User: The target is an OmpR/PhoB-type domain-containing protein from Alphaproteobacteria: MIILAADAVGAVSPQWNQGCDGFPQKLLGFLDLELDVITYRVRRNGRIIHLTPTAFRLLYHLIKNPRRVYSRDELKNAAWPHAVHVGPRTVDVHIGRLRTALNAVGGHNFIRTVRSVGYALAE
The starting nanobody is: QLQLVESGGGLVQAGGSLRLSCTASGSTFLMGWFRQGPGKEREFVAVILWSGSYTYYVDSVKGRFTISRDNAKNTLYLQMNSLKSEDTAVYYCAANKYYNLNNFDYWGKGTRVTVSS
How does it sit?

Model: Binder K97 and Y99 pair backbones with target L31 and G29, while hydrophobic binder side chains gather around target loop residues W16 and F23. All structures and binding effects here are computed, not measured. Each candidate is compared with the reference, the best design so far.

User: Before I order W to Y at position 50, Y to F at 56 and Y to K at 99, do they hurt binding?

Model: No, they are predicted to help, and this becomes the reference. Binder Y50 adds a hydrogen bond to target N45, F56 loses one to target G19, and K99 bonds to target L27 instead of G29. No mutation can be credited alone.

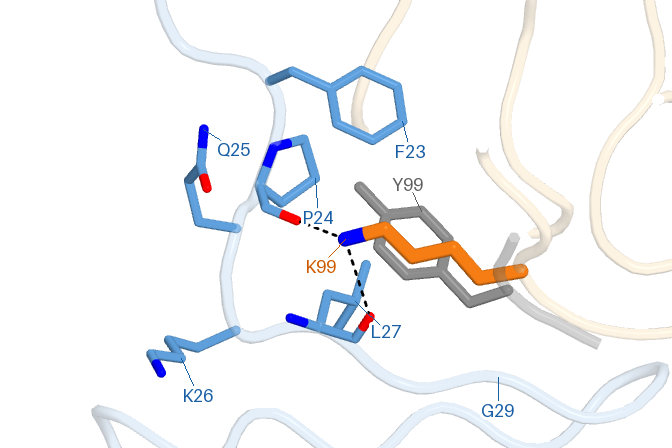
Y to K at position 99, old side chain gray and new orange, with target F23, P24 and L27 in blue. The close-ups each come from a single predicted structure, whose polar contacts are dashed; the text counts only contacts that most of the models share.

User: What is the expected effect of F to Y at position 56 and N to G at 102?

Model: Diminished binding is expected. Binder G102 bonds to target W16, but Y56 loses packing against target G19, and the nanobody shifts.

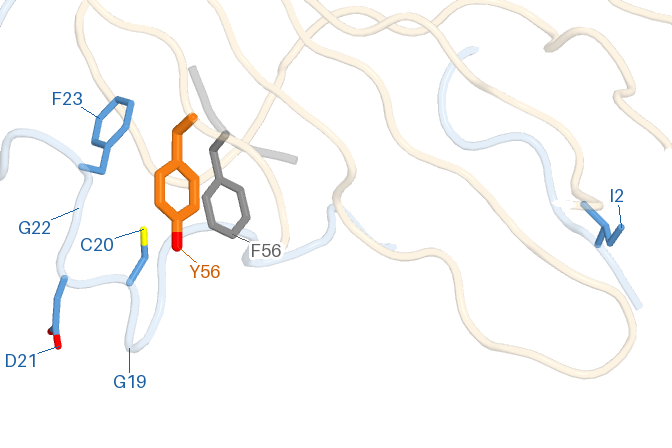
F to Y at position 56, with target G19 and C20.

User: Does a candidate with L to S at position 49, Y to W at 50, F to Y at 56 and K to G at 99 retain less affinity?

Model: No, it is predicted to hold far more, and becomes the reference. Binder S49 and the W50 backbone both hydrogen-bond to target strand residue E34, while G99 restores backbone pairing with target G29. A small hydroxyl plausibly suits the glutamate better than leucine does.

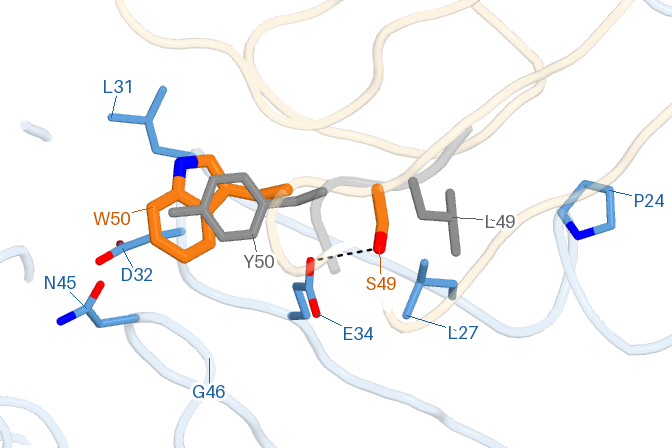
Y to W at position 50 and L to S at 49, with target L31 and E34.

User: Which way does binding move with V to W at position 47, S to G at 49, N to F at 100 and N to S at 102?

Model: Downward, in the prediction. Binder F100 reaches target L28, but the nanobody shifts, and positions 49 and 102 lose their hydrogen bonds to target E34 and N17.

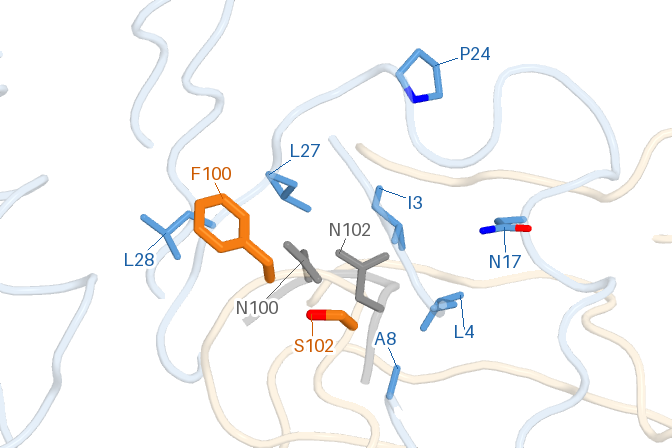
N to S at position 102 and N to F at 100, with target N17 and L28.

User: Would Y to I at position 54 and Y to L at 56 tighten or loosen the grip?

Model: Loosen it, as modelled. Binder Y54 lies against target F23, L27 and E34 and bonds to D36; isoleucine, lacking ring and hydroxyl, keeps only L27. Binder L56 trades target C20 for P24.

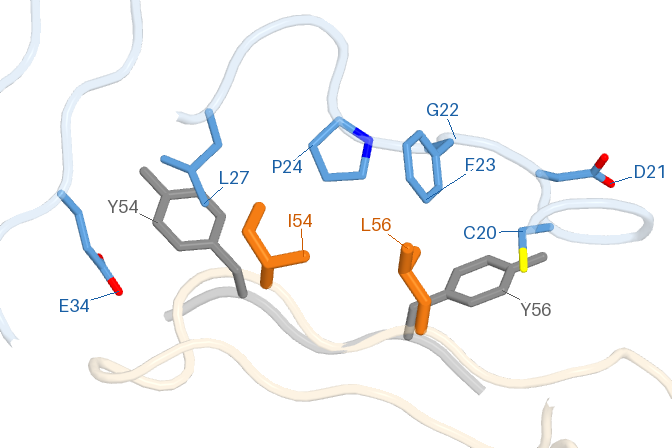
Y to I at position 54 and Y to L at 56, with target F23 and L27.

User: Would S to K at position 51 and N to G at 102 bind weaker than the reference, or stronger?

Model: Much weaker, by prediction. Binder K51 rests against target N45 and G46, giving up both of serine's hydrogen bonds to target E34 despite its complementary charge. Binder G102 loses the bond to target N17.

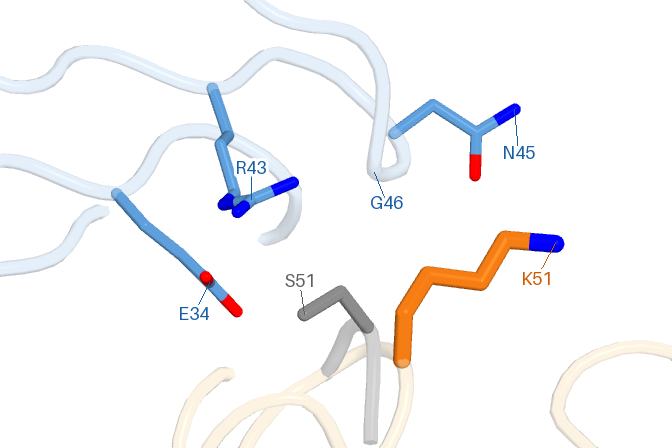
S to K at position 51, with target E34 and N45.

User: Do S to V at position 49, Y to L at 54 and K to M at 97 hurt binding?

Model: Yes, predicted binding suffers greatly. Without hydroxyls, binder positions 49 and 54 lose their bonds to target E34 and D36, and M97 no longer pairs with target L31.

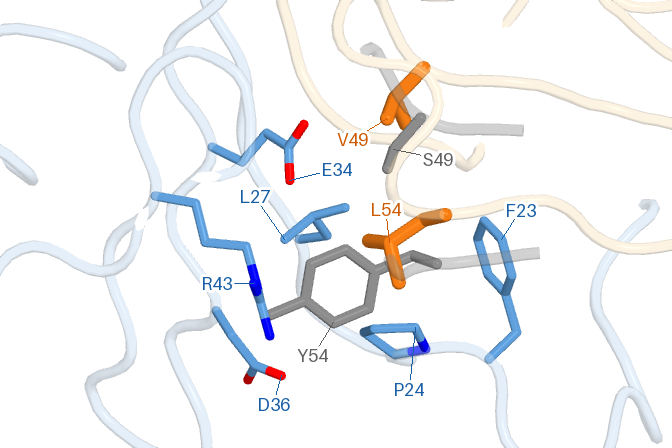
Y to L at position 54 and S to V at 49, with target E34 and D36.

User: What should I expect from V to L at position 47, K to M at 97 and N to M at 100?

Model: Expect diminished binding. The mutated residues keep much the same contacts, so the cause is unclear, though binder L101 loses target W16 and binder N102 loses target N17.

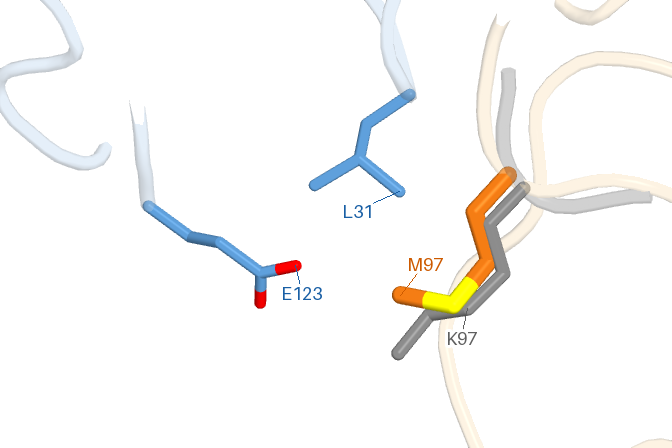
K to M at position 97, with target L31 and E123.

User: Do F to R at position 29 and G to R at 99 leave less affinity?

Model: Yes, far less is predicted, and the nanobody cannot be placed reliably. In the reference, binder F29 covers target L27, L28 and L31, a hydrophobic patch that probably suits arginine poorly, though either mutation could be responsible.

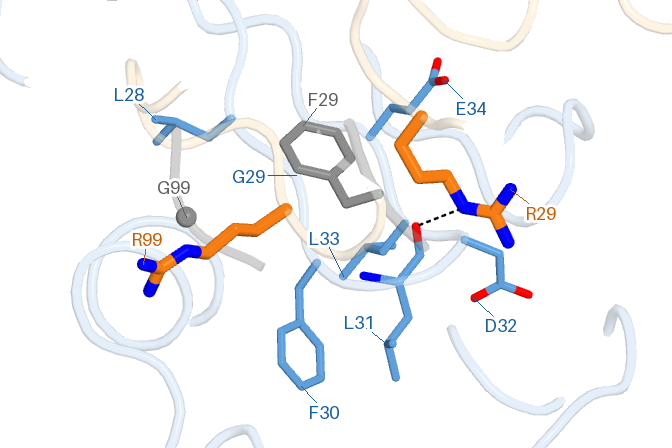
F to R at position 29 and G to R at 99, with target L28, G29 and L31.

User: Which direction does binding take with Y to W at position 98, G to T at 99 and N to H at 102?

Model: Essentially no change is predicted. Binder W98 keeps target F30 and P66 and adds R67, and T99 preserves pairing with target G29. Binder H102 loses target N17, so gains and losses may cancel.

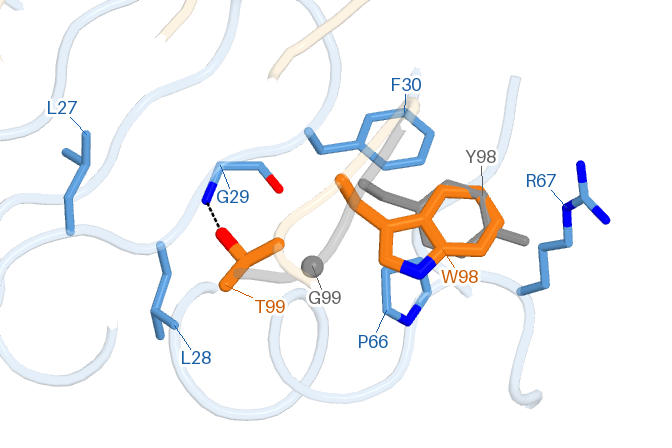
Y to W at position 98 and G to T at 99, with target G29, F30 and P66.

User: Would V to I at position 47, S to G at 49, Y to R at 54 and Y to V at 56 tighten the grip?

Model: No, the modelled grip loosens. Binder positions 49 to 51 all lose their bonds to target E34, while R54 drops the bond to target D36 and brings positive charge near target R43.

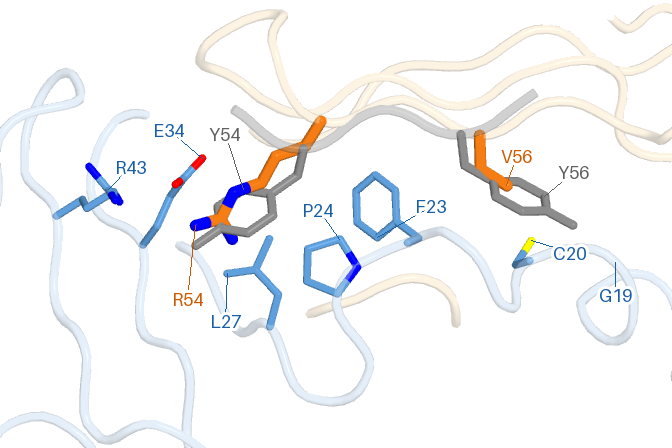
Y to R at position 54 and Y to V at 56, with target F23 and R43.

User: Is binding weaker or stronger with S to T at position 27, S to R at 49, Y to R at 98 and L to G at 101?

Model: Much weaker, by prediction, with no dependable arrangement to inspect. The mutations replace side chains that engage target E34, F30 and W16, so several anchors may fail together.

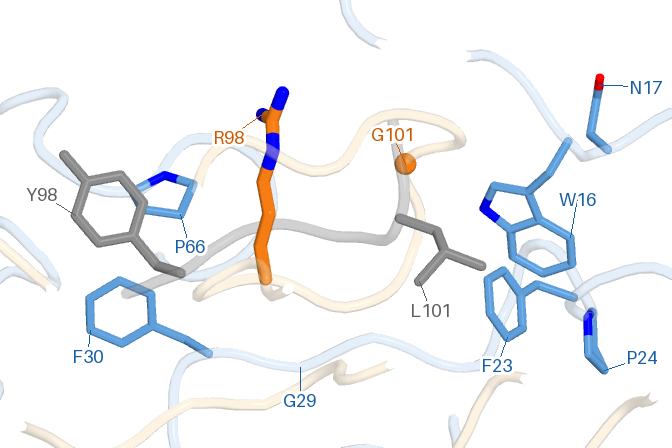
Y to R at position 98 and L to G at 101, with target W16, F23 and F30.

User: Before I order S to P at position 51 and L to V at 101, do they hurt?

Model: Yes, computed binding suffers badly. Proline has neither a backbone NH nor a hydroxyl to offer target E34, and both bonds vanish. The nanobody shifts, and its W50 also stops bonding to that glutamate. Binder V101 still touches target W16 and F23.

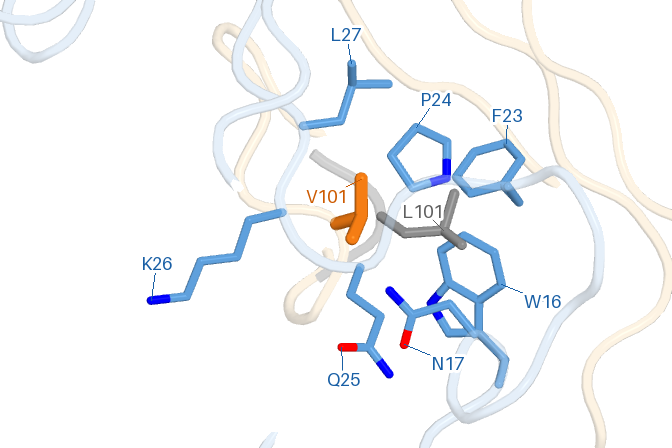
L to V at position 101, with target W16 and F23.

User: What is the expected effect of K to R at position 97 and L to I at 101?

Model: Enhanced binding is expected, making this the reference. Binder R97 keeps its pairing with target L31 and adds a salt bridge to target E123, perhaps outweighing repulsion from target R67. Binder I101 stays on target F23 but exchanges W16 and P24 for C20.

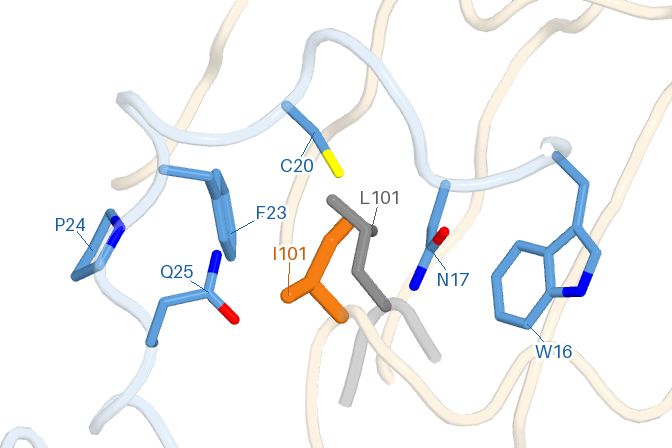
L to I at position 101, with target W16, C20 and F23.

User: Does a candidate with S to L at position 49, G to Y at 99 and I to L at 101 retain less affinity?

Model: Yes, far less is predicted, and no trustworthy complex emerges. Leucine cannot make serine's bond to target E34. Yet all three residues occur in the starting design, suggesting that their fit depends on their neighbors.

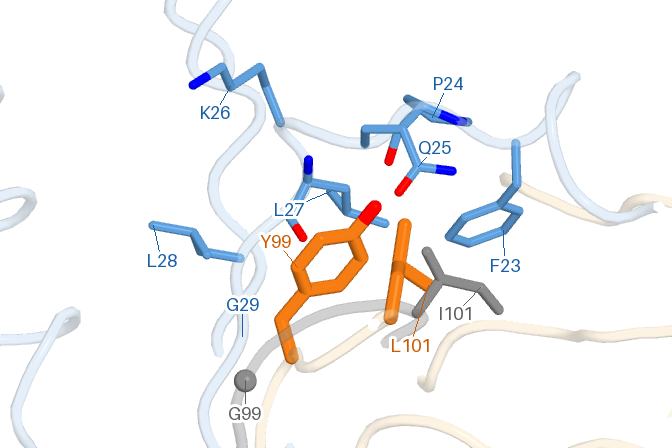
I to L at position 101 and G to Y at 99, overlaid on the reference pose, with target F23 and G29.

User: Which way does binding move with L to T at position 30, T to A at 55 and G to N at 99?

Model: Sharply downward, as computed. Binder N99 adds hydrogen bonds to target G29 and I63, but binder positions 30 and 54 both lose target F23. That lost packing may outweigh the polar gains.

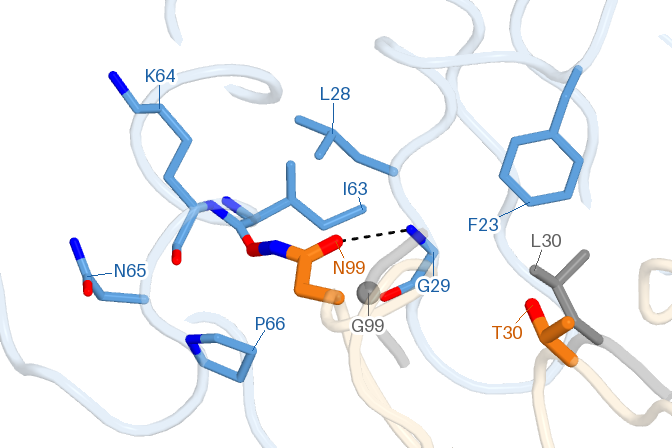
G to N at position 99 and L to T at 30, with target F23, G29 and I63.

User: Which design is best overall?

Model: The reference carrying S49, R97, G99 and I101, predicted to bind far better than the start: QLQLVESGGGLVQAGGSLRLSCTASGSTFLMGWFRQGPGKEREFVAVISWSGSYTYYVDSVKGRFTISRDNAKNTLYLQMNSLKSEDTAVYYCAANRYGNINNFDYWGKGTRVTVSS

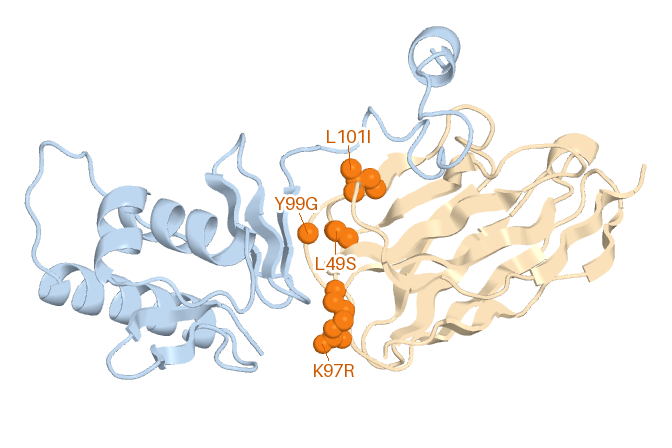
The final complex, target pale blue and binder pale orange, with side chains differing from the start as orange spheres.

User: What does this target want from a binder?

Model: The predictions favor small hydroxyl side chains at binder positions 49 and 51 for target E34, and tyrosine at 54 for target D36. They favor hydrophobic cover: binder F29 and W50 on target L31, an aromatic at 98 on target F30, binder L30, V47, Y56 and I101 around target F23, and binder F34, F104 and W107 on target W16. Binder R97 and G99 supply backbone pairing, with arginine also reaching target E123 and threonine tolerated at 99 in one combination. Binder N102 bonds to target N17.

They disfavor stripping those hydroxyls, lysine or proline at 51, and arginine in place of the aromatics at 29, 54 or 98. Since the mutations all come in groups, each preference remains an inference.